Mutating a minibinder against phosphoglycerate mutase

The target is phosphoglycerate mutase from the Bacteroidota/Chlorobiota group.

Target sequence: MIIGLIRHFKVDISFNKKFYSAEEFNRIMEEYNRTPVISAEVNLNGVDWEVCYSSSLPRAVTTAESIFNGEIIKTDLLREVELRTFTNKNYYMPASLWHFGGRVAWYKEKPSQPENYTQSLARADKFLDLIFSSDEQNVLCVSHGFFMGILFRKLFKKGFTADVDFRPRNGKLYVFKGEK

Starting binder: MPNFTAEELRAGHREAQESSQRWLRGGSPADLIGYIYLSALEIEHPTDDPDELEPSEALLELFDAYRRAVAAV

Predicted structure:
Amino acid sequence: MIIGLIRHFKVDISFNKKFYSAEEFNRIMEEYNRTPVISAEVNLNGVDWEVCYSSSLPRAVTTAESIFNGEIIKTDLLREVELRTFTNKNYYMPASLWHFGGRVAWYKEKPSQPENYTQSLARADKFLDLIFSSDEQNVLCVSHGFFMGILFRKLFKKGFTADVDFRPRNGKLYVFKGEK
Amino acid sequence: MPNFTAEELRAGHREAQESSQRWLRGGSPADLIGYIYLSALEIEHPTDDPDELEPSEALLELFDAYRRAVAAV
Repeated sequence: MIIGLIRHFKVDISFNKKFYSAEEFNRIMEEYNRTPVISAEVNLNGVDWEVCYSSSLPRAVTTAESIFNGEIIKTDLLREVELRTFTNKNYYMPASLWHFGGRVAWYKEKPSQPENYTQSLARADKFLDLIFSSDEQNVLCVSHGFFMGILFRKLFKKGFTADVDFRPRNGKLYVFKGEK
Repeated sequence: MPNFTAEELRAGHREAQESSQRWLRGGSPADLIGYIYLSALEIEHPTDDPDELEPSEALLELFDAYRRAVAAV
């Protein structure tokens, strides 16, 4: 079985403030969600991809439609792990610190985050079960930077092999080979 | 005593990268913090060139503090 994972194209937005309040950070994350991607070329590695599963989020759908001409199946199972500020207190912090704190809160399963670590792992399992139950052998998937790390980890633990980076890169194809 | 020399900053950043790689490949749950570090660093540095990512002293302090707290348990 060959599973191709692609992180959607870069969103055309800049986090150019030195400091953000909690409200400002949440607001720019909402703007991120509605901002178009910057199209790029993707090498599909010469594989005959039988189907493309795409996150239902517009930035992933746009990417999938740009790179694949066959059947595209949209699913919420491939959506990003949602990120919120870890506190409602009006601190001023760099965007990177809000992001770091939010992901620690996600792992610690704090109520500030709409989805927690356990739920995200279960969602990844549900997606993998979906594609393993299908008849397709060459499956292309378009997803998001943080959630794809969970997918990488689960595929490696199932004995799949791939070359990966320290984190998923936008518009880059990661090819996992293994058995169901 | 300064928090990080330039060499300590680069070495800490490399350790966070290795921590991320170990976690992604099915390693210790404690290594997740390296993946979180890199994901957070990316938000301010939207480049595809890994050599253009500048280490963050503030994020490395949090990365180190988290690892010390986990190791103390």

All structures are computed, and each change in binding is a model's judgment of the predicted interface, not a measurement.

The starting binder is the first incumbent. How does the mutant I33K+A40Y+E44M+F63V compare?

Prediction: It is expected to be a weaker binder. In the binder's second helix, I33 and A40 both lie against target F100, and neither replacement keeps that contact. M44 still touches target A95 and S96 but cannot make the glutamate's hydrogen bonds. Either loss could matter, while position 63 was only marginally involved.

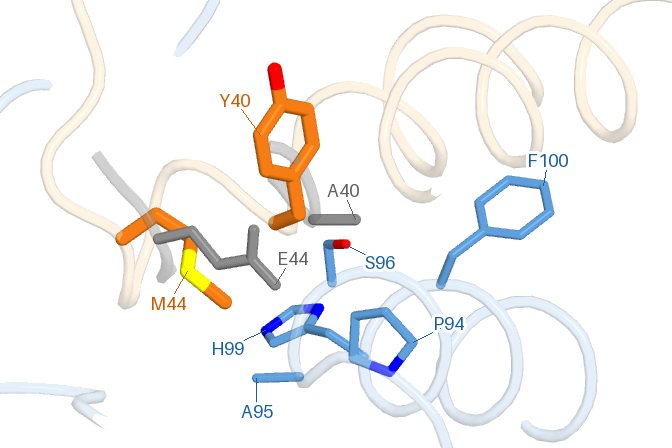
E44M and A40Y near target S96, H99 and F100, with old side chains gray, new ones orange and target residues blue. Throughout, dashed lines are the polar contacts of just the one model drawn; only those that persist from model to model count as bonds in the text.

What does G27Y+Y35Q+I43L do?

Prediction: Affinity stays about level, so the incumbent remains. In the second helix, Y35 packs against target F146 and G149 and hydrogen-bonds to the backbone there. Q35 gives this up but bonds to the backbone of target F166, which may compensate. L43 keeps much of the isoleucine's packing.

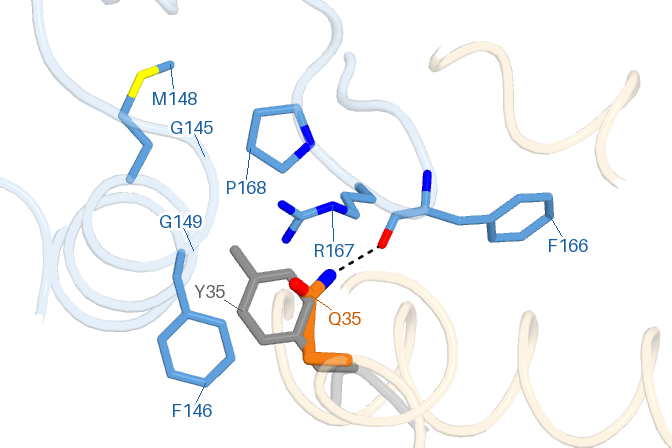
Y35Q among target G145, F146, G149 and F166.

What follows from G26I+I33P+E42K?

Prediction: Binding hardly changes. K42, in the second helix, trades salt bridges with target R7 and R167 for a like charge near R167. New contacts may offset that: I26 in the loop meets target F156 and K157, and binder D48 pairs with target R167.

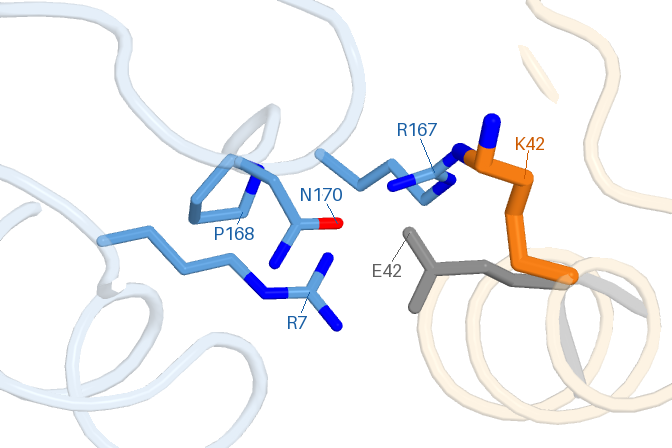
E42K beside target R7 and R167.

How does I43V+T47S+L53F+L59G fare?

Prediction: It is on a par with the incumbent. The shorter V43 retains target F15 and H99. G59, in the third helix, loses the leucine's packing on target S96, L97 and F100, but binder L62 and A65 pick up contacts on that surface, perhaps covering the gap.

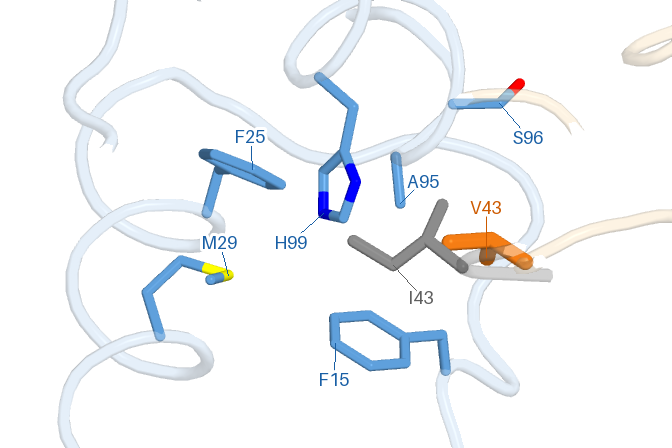
I43V near target F15, A95 and H99.

What is the effect of E18R+Y35F+S39Q?

Prediction: Predicted affinity rises, and this mutant becomes the incumbent. F35 lacks the tyrosine's hydrogen bonds but keeps its packing on target F146, G149, R167 and P168. Q39 touches target F146 as serine did, and R18 makes no lasting contact. Elsewhere, binder Y37 gains target F100 and binder E57 gains target F19. No single mutation can be credited.

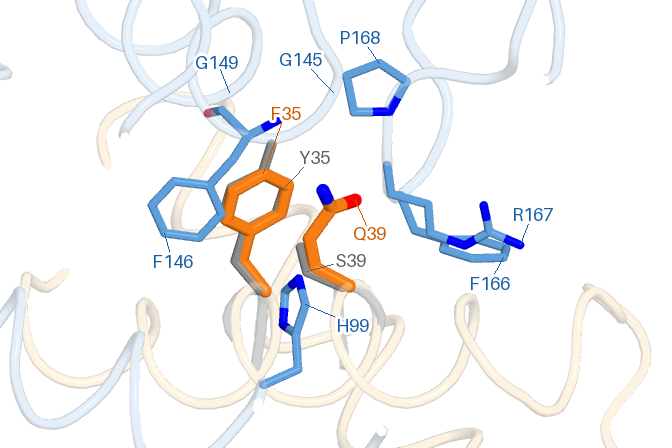
Y35F and S39Q around target F146 and G149.

With those three mutations carried forward, what does G27D+L32P+A40P+E57I do?

Prediction: A weaker binder is expected. L32 lies against the target aromatics W106, Y107 and Y117, of which P32 keeps only Y107. P40 slips off target F100, and I57 leaves target F19. Proline lacks the backbone hydrogen that helices rely on, so placing two in the second helix may also distort it.

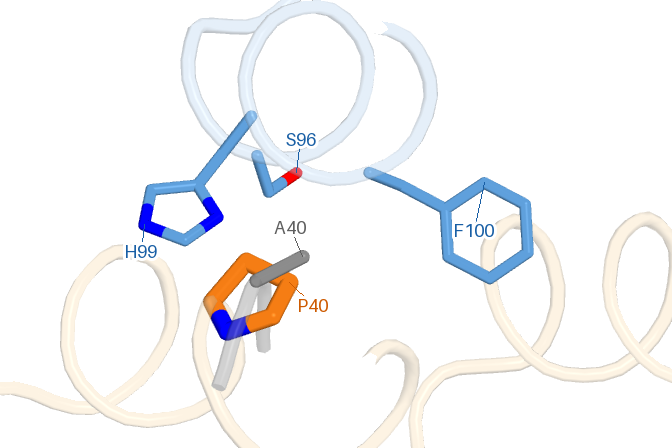
A40P beside target S96, H99 and F100.

Does R25N+A58G+E61A alter binding?

Prediction: Not appreciably. At the end of the first helix, N25 still touches target F156 but drops the arginine's hydrogen bond to the backbone of target A162, which therefore looks dispensable. The third-helix mutations trim light contacts around target P94.

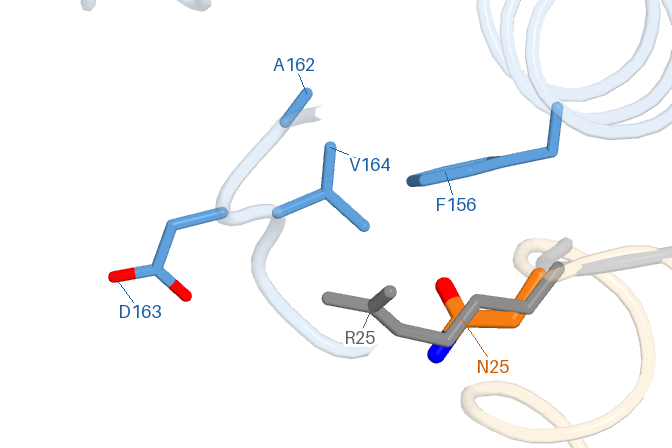
R25N near target F156 and A162.

What happens with F35E+E42F+E61H+Y66R?

Prediction: Affinity falls sharply. E35 abandons target F146, G149 and P168, putting a charge where a ring suited the nonpolar surface. F42 cannot form salt bridges with target R7 and R167. In the third helix, R66 leaves target F100 and sits near the like-charged target K108. All three could contribute.

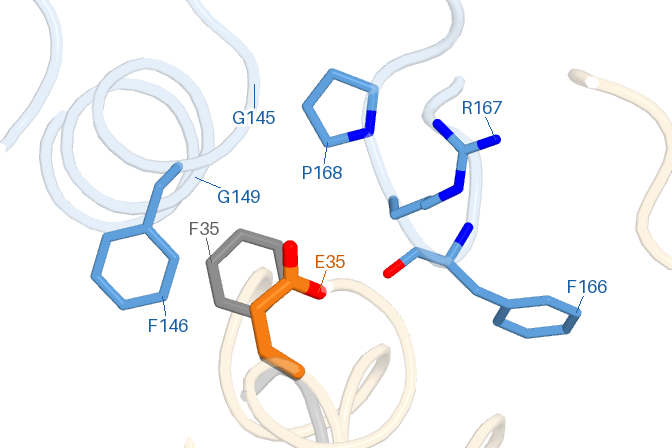
F35E among target F146, G149, R167 and P168.

How does R25M+A40K+D48Y+L62T compare?

Prediction: This mutant is expected to bind more weakly. K40 moves from target H99 and F100 to S96, and T62 exchanges packing on target F100 for hydrogen bonds nearby. In the loop, Y48 forfeits salt bridges with target R167 and R169. Every replacement of A40 so far loses target F100 and accompanies a decline, suggesting that alanine fits a tight space.

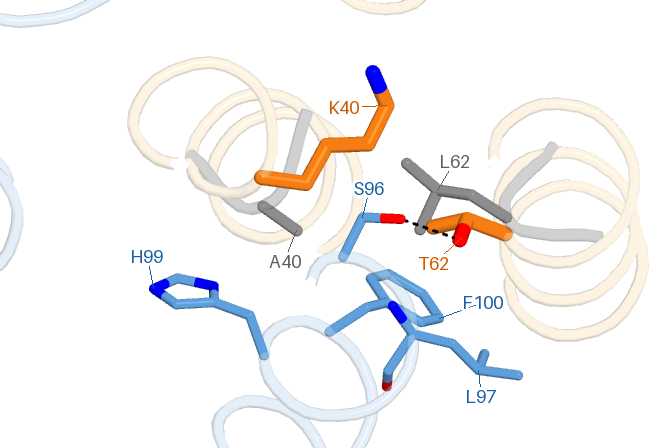
L62T and A40K along target S96, L97, H99 and F100.

What about I36F+Y37T+E61L+Y66H?

Prediction: There is no real change. In the second helix, F36 keeps the isoleucine's contacts and extends to target V104, W106 and Y107. However, binder L32 loses target W106 and Y117, while T37 and H66 only graze target F100. The larger ring may mostly take over surface that was already covered.

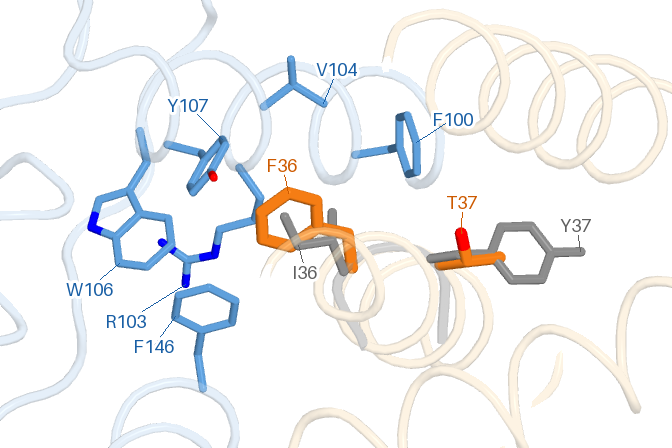
I36F and Y37T near target F100, W106 and Y107.

Where does E42Y+E57I+Y66G stand?

Prediction: It is expected to be a much weaker binder. Y42 loses the salt bridges to target R7 and R167, I57 leaves target F19, and G66 has no side chain to offer target F100. Both mutants with a ring at 42 fare badly, whereas lysine was tolerated, so bulk may matter more than charge. Both also remove Y66, leaving the cause uncertain.

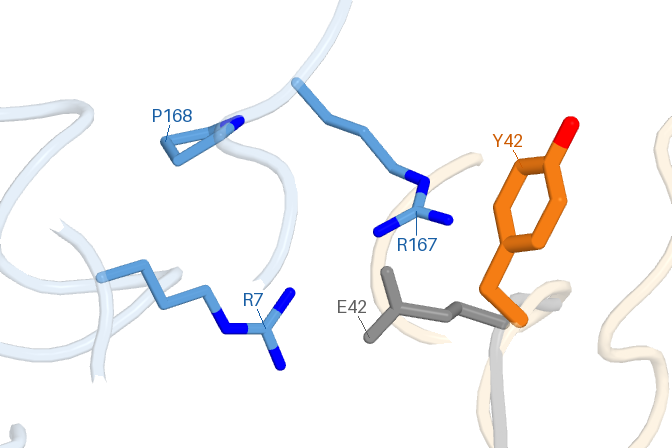
E42Y beside target R7 and R167.

What does L24K+F35V+L38F+T47S bring?

Prediction: Predicted affinity falls. K24, in the first helix, bonds to the backbone of target F166 but no longer packs on that residue, and brings a charge into a hydrophobic patch. V35 reaches only target F146, probably being too short to replace the ring. F38 keeps target F166 and adds R167.

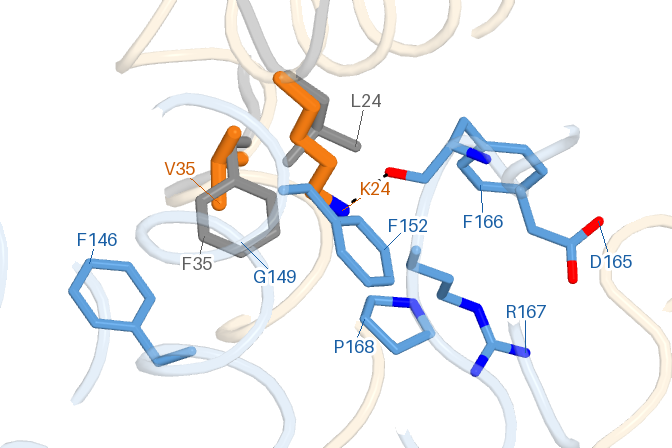
L24K and F35V near target F146, G149, F152 and F166.

How does L32F+I33Y+E57D perform?

Prediction: It roughly matches the incumbent. F32 holds target W106 and Y107 and swaps Y117 for F146, while Y33 shifts from target F100 to V104. This end of the second helix seems to accept different large hydrophobic residues. D57 loses target F19, so that contact appears unnecessary.

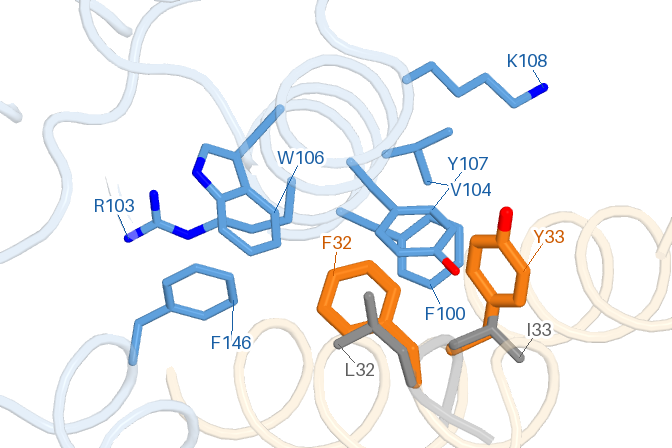
L32F and I33Y near target V104, W106, Y107 and F146.

What is the result of W23A+G27Q+I36S+I43L?

Prediction: Binding weakens greatly. In the first helix, W23 covers target G149, I150 and R153, whereas A23 keeps only the backbone hydrogen bond to R153. Q27 loses its own bond to that arginine, and the small, polar S36 loses target F146. L43 preserves its contacts, so the lost bulk at 23 and 36 is the likelier cause.

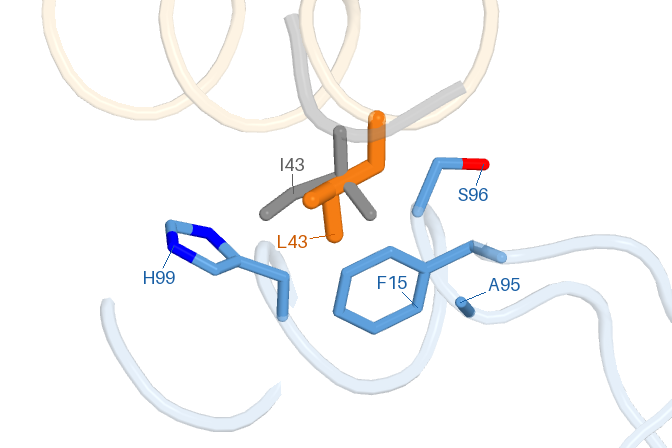
I43L beside target F15, A95 and H99.

Does Q17F+L24I+R25Y+D48P make a difference?

Prediction: Very little. I24 loses target G149 and the backbone bond to R153 but gains F156, and both F17 and Y25 lie against target F166. P48 gives up its salt bridges, while binder L38 and H45 form backbone hydrogen bonds to target R167. These exchanges may cancel out.

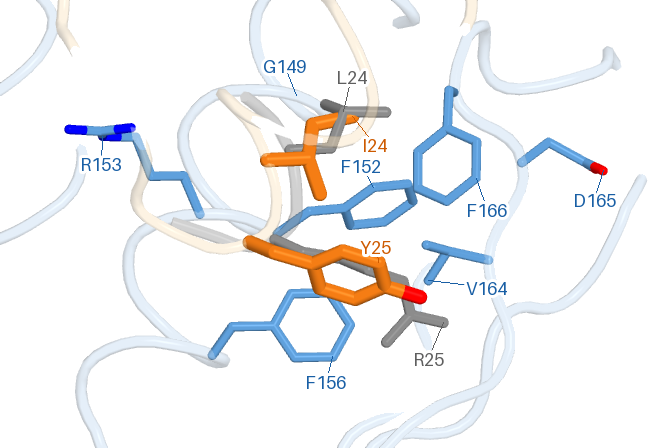
L24I and R25Y near target F152, F156 and F166.

What comes of H13M+L24Y+F35Y+L60I?

Prediction: A stronger binder is expected, and it takes over as the incumbent. Y24 keeps the leucine's packing on target G149, F152 and F166, adds F156 and V164, and hydrogen-bonds to the F166 backbone. Y35 regains its bonds to the backbone of target G145, F146 and G149. With M13 barely in contact and I60 making no steady contact, the tyrosines are the likely contributors, though neither is isolated.

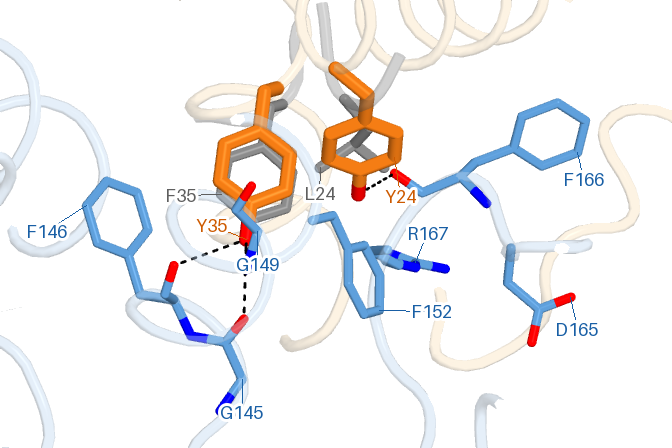
L24Y and F35Y among target G145, F146, G149, F152 and F166.

Against this incumbent, how does P29E+Y35F+Y37W+T47I do?

Prediction: Affinity is essentially unchanged, and the incumbent stays. F35 sheds its hydrogen bonds but keeps its packing, while E29 adds a hydrogen bond to target Y107. W37 and I47 preserve the old contacts. The hydroxyl at 35 seems optional, which points tentatively to Y24 as the source of the previous gain.

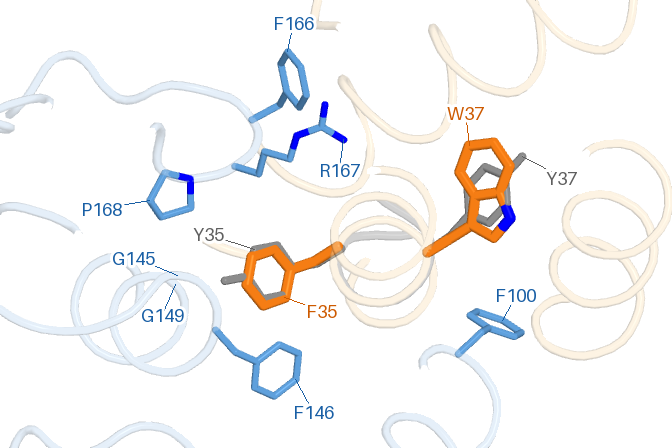
Y35F and Y37W near target F100, F146 and G149.

The best design overall is the starting binder with H13M+E18R+L24Y+S39Q+L60I, position 35 having returned to tyrosine. Its interface is confidently modelled, and it is predicted to bind far more strongly than the start.

Final binder: MPNFTAEELRAGMREAQRSSQRWYRGGSPADLIGYIYLQALEIEHPTDDPDELEPSEALIELFDAYRRAVAAV

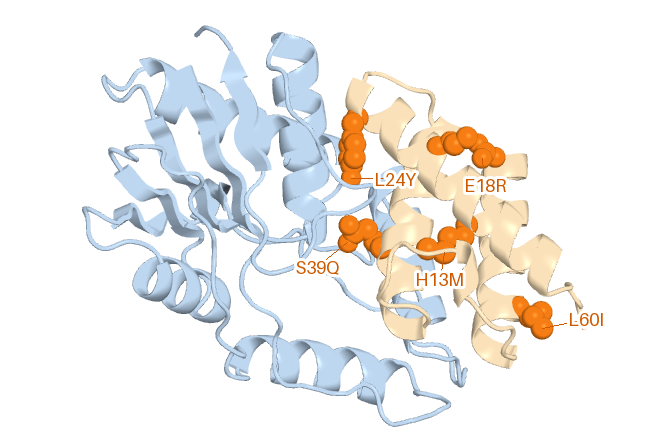
The final complex, with the target pale blue, the binder pale orange and side chains that differ from the start as orange spheres.

Because mutations came in groups, the lessons for single positions are inferences. The predictions favor a binder that covers the target's exposed aromatics with its first two helices. They favor tryptophan at binder position 23 against target I150 and R153, and tyrosine at 24 against target F152, F156 and F166. Position 35 does best with tyrosine or phenylalanine on target F146 and G149, although glutamine was tolerated. Positions 32 and 36 suit large hydrophobic residues facing the target surface formed by F100, W106, Y107 and F146, and 40 suits alanine beside target H99 and F100.

Around this core, the favored design keeps E42 near target R7, E44 bonded to target S96, an aliphatic residue at 43, and L62 and Y66 on target F100. Binder positions 25, 33 and 48 appear more forgiving. The predictions argue against shrinking 23 or 36, lysine at 24, glutamate or valine at 35, proline at 32 or 40, bulk at 40, rings at 42, and arginine or glycine at 66.